The target was the bacterial addiction module toxin RelE: MDYFGFTETQRFVKRAENLLGADVVSEIQLYLCKYPDDGAVIPASSGIRKLRWSASGRGKRGGARIIYYFADIAGRILLLDIYAKNEKENLAAKDLRELKNAVDFWLGEIEKSGEIR

The starting nanobody, numbered sequentially along its chain, was: QVQLVESGGGSVQAGGSLRLSCAASGNTSSVKIMGWFRQAPGKEREGVAALPTKFELLYYADSVKGRFTVSLDNAKNTVYLQMNSLKPEDTALYYCAASRKISRGFWREPEEYDYWGQGTQVTVSA

All structures and binding outcomes described here were computed predictions, and none was measured experimentally.

Trial 1 made the substitution L51→K in CDR2, and predicted affinity fell sharply. The binder's L51 had only grazed target Q10, yet with lysine the model could not place the nanobody reliably. So marginal a contact did not explain the loss, although the leucine may have supported the shape of the loop.

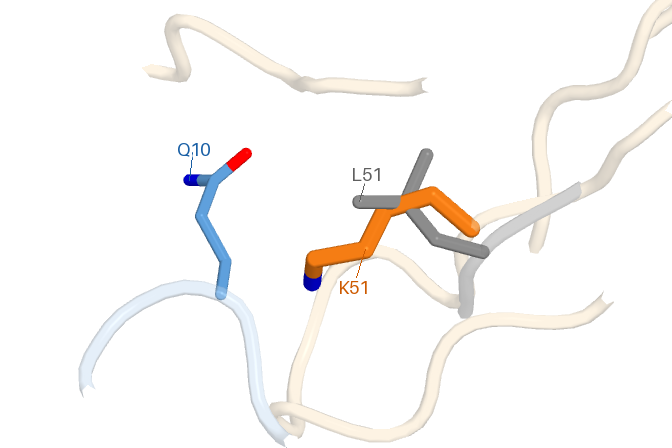
L51→K is laid onto the earlier pose near target Q10, with the old side chain gray, the new one orange and the target blue. Here and below, any dashes link polar atoms that lie close in one sampled model; a bond that most other predictions lack is treated as absent in the text.

Trial 2 combined Y59→R in CDR2 with R104→S + G105→N in CDR3, and came out far behind in the prediction. The binder's Y59 had hydrogen-bonded to and rested against target E109, its R104 had lain against target G108, and its G105 had made no consistent contact. No dependable binding mode remained, and the loss could not be assigned to one substitution.

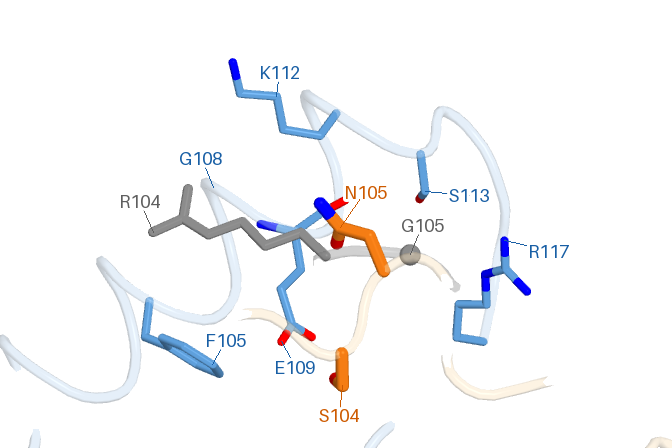
R104→S + G105→N are laid onto the earlier pose near target F105, G108, E109 and K112.

Trial 3 tested L58→F + Y59→M + R108→K, which was predicted to diminish binding greatly. In CDR2, L58 had paired its backbone with that of target E8 and leaned on target T9 and Q10. In CDR3, R108 had formed a salt bridge with target E115. Lysine kept that positive charge, while methionine removed the hydroxyl available to target E109, but the pose was too uncertain to show which change mattered.

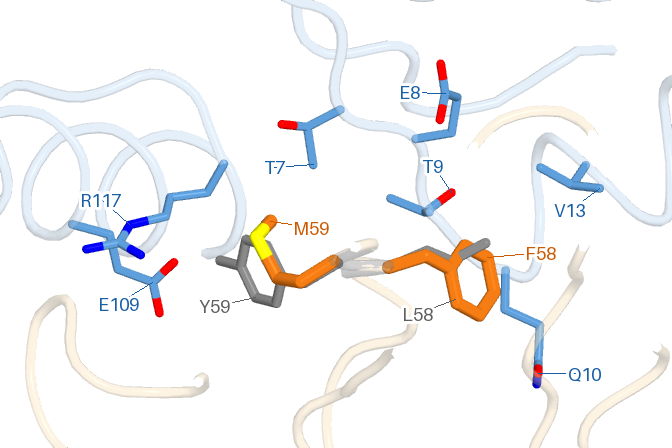
L58→F + Y59→M are laid onto the earlier pose near target E8, T9, Q10 and E109.

Trial 4 introduced Y59→K alone, and the variant was much less likely to bind, by the model. A lysine might have paired with target E109, the tyrosine's former partner, but no convincing complex emerged. Opposite charge apparently could not replace the ring and its hydroxyl.

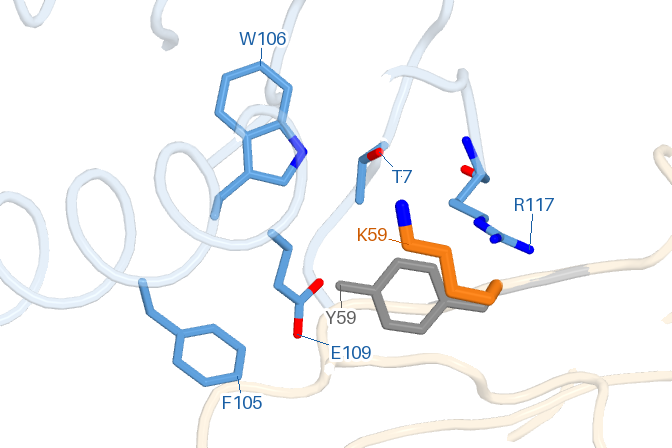
Y59→K is laid onto the earlier pose near target T7, F105, W106 and E109.

In trial 5, F55→D in CDR2 gave a far lower predicted affinity. The phenylalanine had covered N101, A102 and F105 on a target helix, and without it the nanobody had no well-defined position. A small, charged carboxylate was probably a poor substitute for an aromatic ring on this largely nonpolar patch.

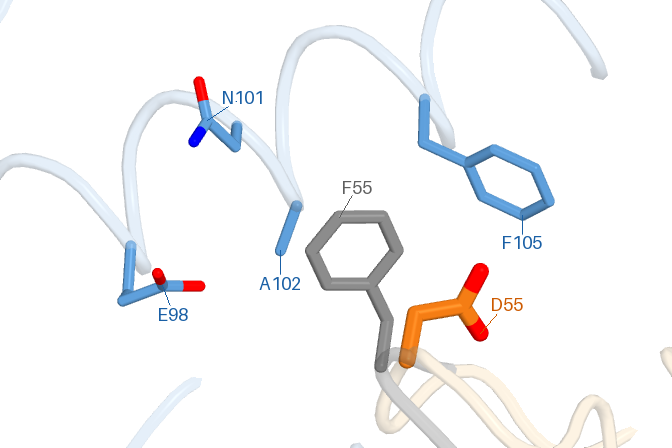
F55→D is laid onto the earlier pose near target N101, A102 and F105.

Trial 6 made the substitution L58→I, and predicted affinity decreased steeply. The model no longer located the binder with confidence, even though isoleucine matches leucine in size and is similarly hydrophobic. Moving the branch closer to the backbone may have spoiled the fit against target T9 and Q10, suggesting that shape mattered here.

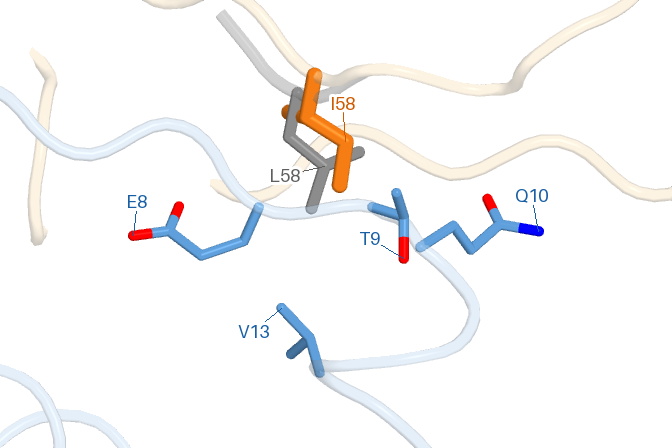
L58→I is shown with target E8, T9, Q10 and V13.

Trial 7 tested L57→H in CDR2, which came out far behind in the prediction. The leucine had nestled against target L78, F105 and W106, a hydrophobic cluster joining a strand to a helix. Histidine yielded no reliable pose, plausibly because its flat, polar ring was ill suited to burial among those side chains.

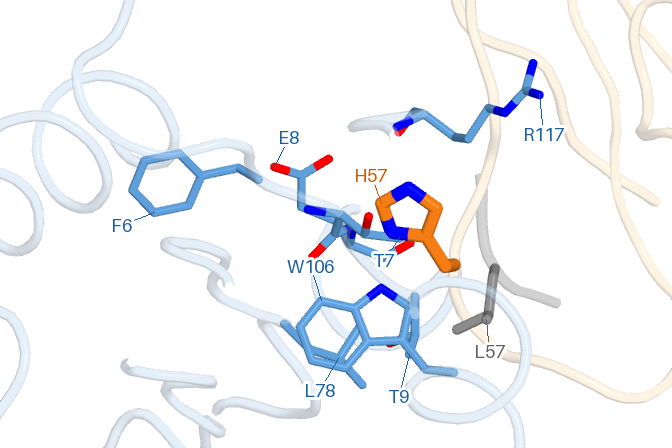
L57→H is laid onto the earlier pose near target T7, L78 and W106.

Trial 8 combined L58→K + Y59→H + R108→Y, and predicted affinity was much lower. The substitutions replaced the leucine beside target T9 and Q10, the tyrosine bonded to target E109 and the arginine paired with target E115. The resulting complex was too uncertain to separate their effects.

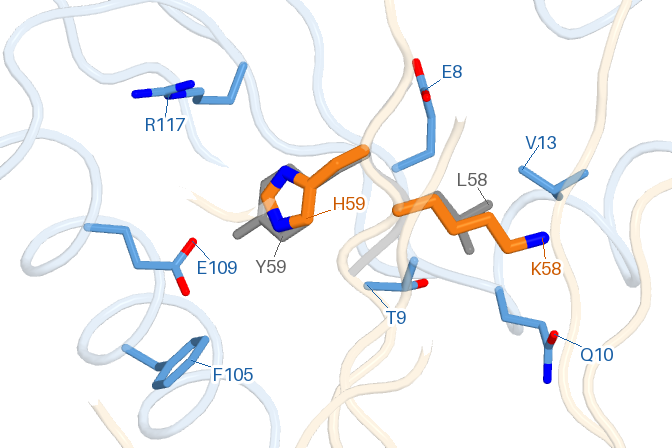
L58→K + Y59→H are laid onto the earlier pose near target E8, T9, Q10 and E109.

Trial 9 introduced L58→K alone, which was predicted to diminish binding severely. The model again failed to settle on a pose, so this substitution could have been sufficient for the previous result. A flexible, charged chain presumably could not reproduce the leucine's fit against target T9 and Q10.

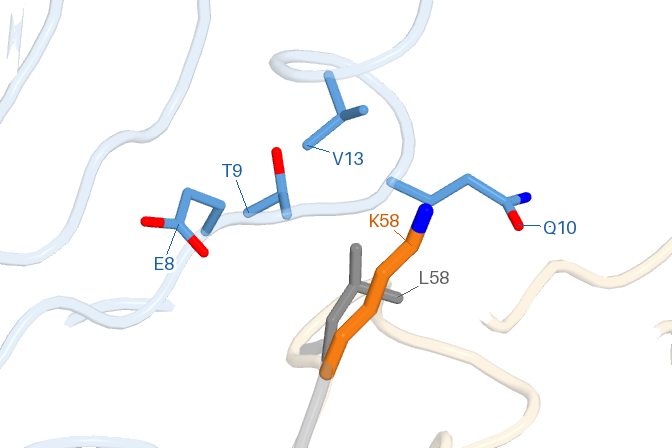
L58→K is laid onto the earlier pose near target E8, T9, Q10 and V13.

In trial 10, L58→S left the nanobody far less likely to bind, by the model. Serine could in principle still pair its backbone with target E8, but offered little surface to T9 and Q10, and no trustworthy pose resulted. Together with the isoleucine and lysine variants, this suggested a need for leucine's particular shape.

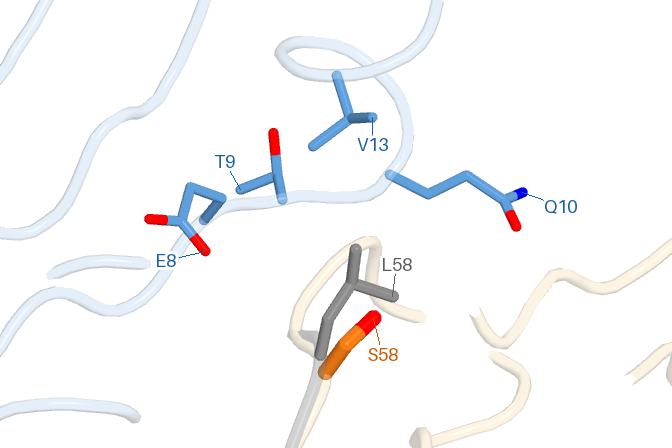
L58→S is laid onto the earlier pose near target E8, T9, Q10 and V13.

Trial 11 made the substitution E109→D in the binder's CDR3, and predicted affinity increased. Neither the glutamate nor the shorter aspartate touched the target consistently, so the contacts did not explain the gain, and an effect on loop conformation was only a possibility. This variant replaced the starting nanobody as the best design so far.

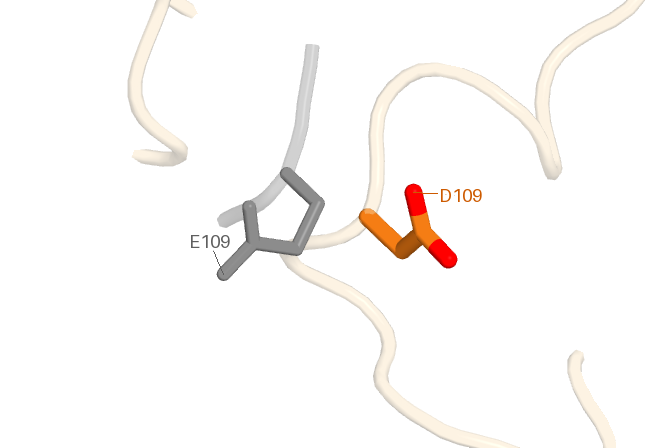
The binder's E109→D is shown with no target residue close enough to be drawn.

Trial 12 added F55→Y + I102→L + W107→S, and came out ahead of the best design so far in the prediction. The binder's Y55 still covered target N101, A102 and F105, and its L102 met target F105 as isoleucine had. In CDR3, W107 had lacked a lasting contact, whereas S107 hydrogen-bonded to target E109. The binder's R104 also came to lie against E109, and its F106 against target F105 and E109. Removing the bulky tryptophan may have let CDR3 settle onto the helix, but no substitution was tested separately. All three were carried forward.

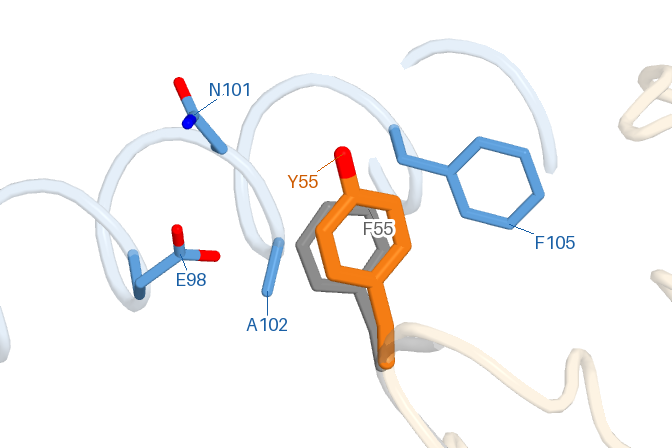
F55→Y is shown with target E98, N101, A102 and F105.

Trial 13 tested L51→I, and predicted affinity dropped far below that of the best design so far. As with lysine at this position, the model found no dependable placement. The leucine's faint contact with target Q10 explained neither result, which hinted that its exact shape helped to organize CDR2.

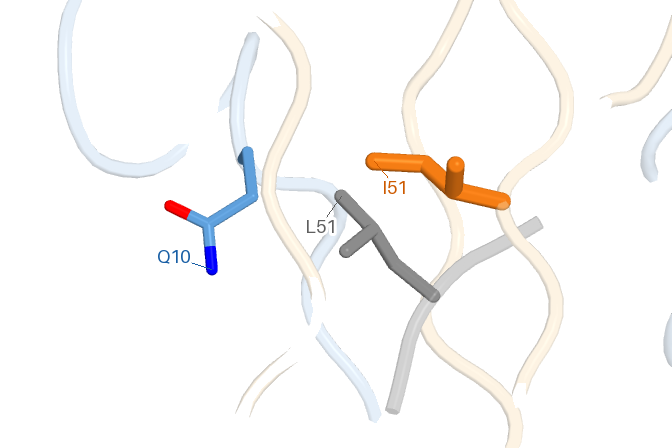
L51→I is shown with target Q10.

In trial 14, F106→N in CDR3 was predicted to diminish binding greatly. The phenylalanine had lain across target F105 and E109. Asparagine still touched F105 and hydrogen-bonded to E109 through its backbone, but the pose shifted, and the binder's Y55 left target N101, A102 and F105 for T9. New contacts from binder I33 to target F105, and a salt bridge from binder K54 to target E98, did not compensate. The lost ring had probably helped to hold the nanobody in register on the helix.

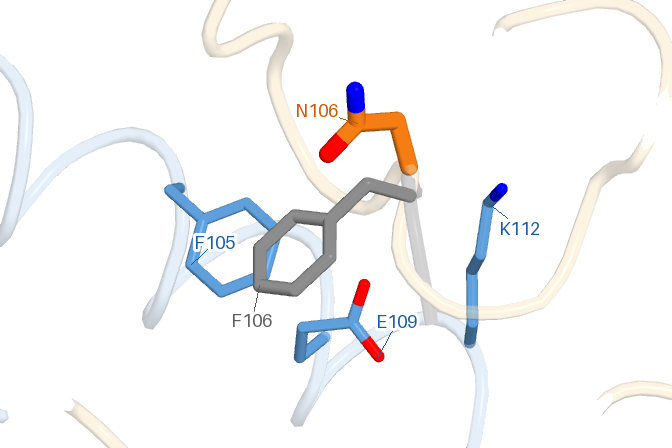
F106→N is shown near target F105, E109 and K112, with the old binder laid onto the new pose.

Trial 15 introduced R104→H in CDR3, and predicted affinity was higher. In the best design so far, the arginine had touched target G108 and E109 and hydrogen-bonded through its backbone to target K112. Histidine lost that bond but lay against target F105, G108, E109 and K112, hydrogen-bonding to both the backbone and the side chain of E109. The binder's S107 also gained a backbone hydrogen bond to E109. A compact polar ring seemed to suit the shallow surface left by the target's glycine, and the substitution was kept.

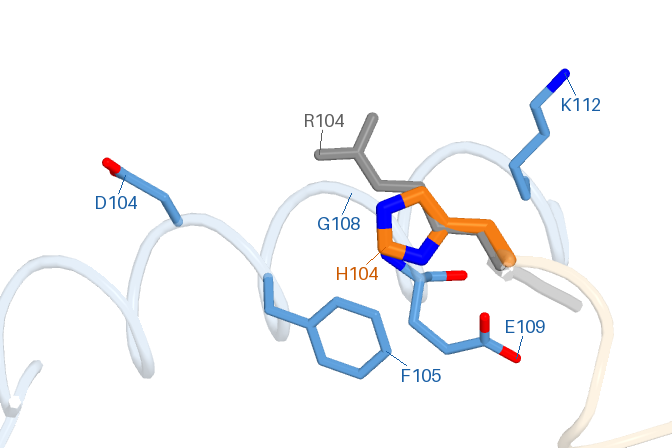
R104→H is shown with target F105, G108, E109 and K112.

Trial 16 combined Y59→F + F106→W + R108→L, and came out behind in the prediction. The binder's Y59, which by then only rested against target E109, became a phenylalanine that also reached target T7, F105 and W106. The binder's new W106 kept contact with E109 but exchanged target F105 for S113. L108 lost the hydrogen bond that R108 had by then formed with the backbone of target S113. Meanwhile, the binder's H104 lost contact with target F105 and G108, along with its bond to the E109 backbone. A looser CDR3 may have outweighed the extra CDR2 contacts, though no single substitution could be blamed, and none was kept.

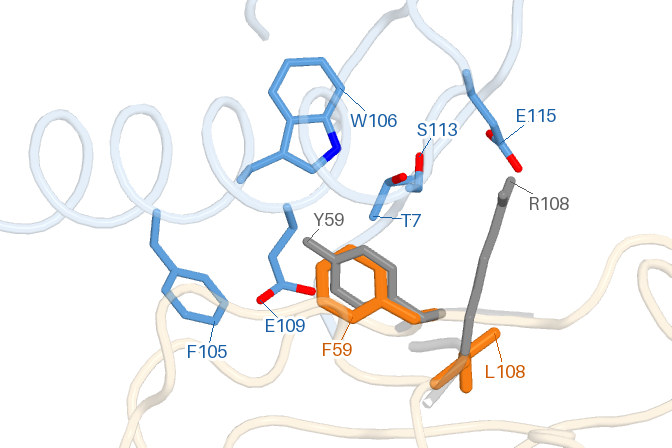
Y59→F + R108→L are shown with target T7, F105, W106, E109, S113 and E115.

The best design overall came from trial 15 and carried F55→Y + I102→L + R104→H + W107→S + E109→D. It came out far ahead of the starting nanobody in the prediction, with a confidently modelled interface.

Its sequence was: QVQLVESGGGSVQAGGSLRLSCAASGNTSSVKIMGWFRQAPGKEREGVAALPTKYELLYYADSVKGRFTVSLDNAKNTVYLQMNSLKPEDTALYYCAASRKLSHGFSRDPEEYDYWGQGTQVTVSA

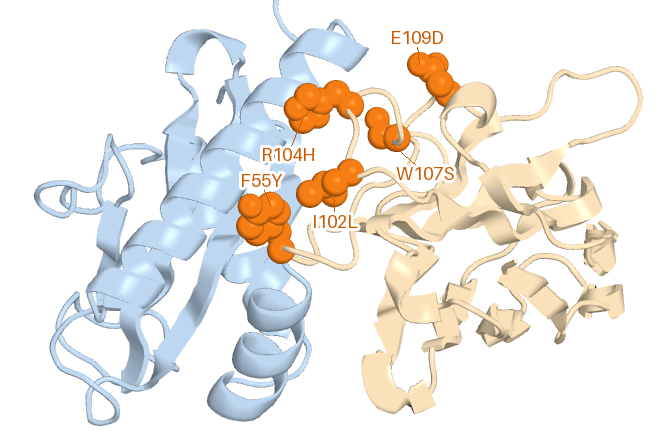
The final complex is shown with the target pale blue, the binder pale orange and the side chains that differ from the start as orange spheres.

The predictions favored a binder that engaged two neighboring parts of RelE. At the target's E8 to Q10 segment, they favored backbone hydrogen bonds from binder E56, L58 and L72, with leucine as the side chain at position 58. At the helix, they favored hydrophobic cover around target F105, supplied by binder P52, an aromatic residue at 55, an aliphatic one at 102, phenylalanine at 106 and a leucine at 57 that also reached target L78 and W106. Target E109 was best served by tyrosine at binder position 59 and by hydrogen bonds from histidine at 104, serine at 107 and the CDR3 backbone. Binder R108 anchored the edge at target S113, although its contribution was never isolated, and aspartate was preferred at binder position 109 without a direct contact.

The predictions argued against charged or polar replacements at binder positions 55, 57, 58 and 106, and against lysine at 59 despite the nearby glutamate. They also disfavored replacing L51 or L58, where even isoleucine was predicted to cost much of the binding.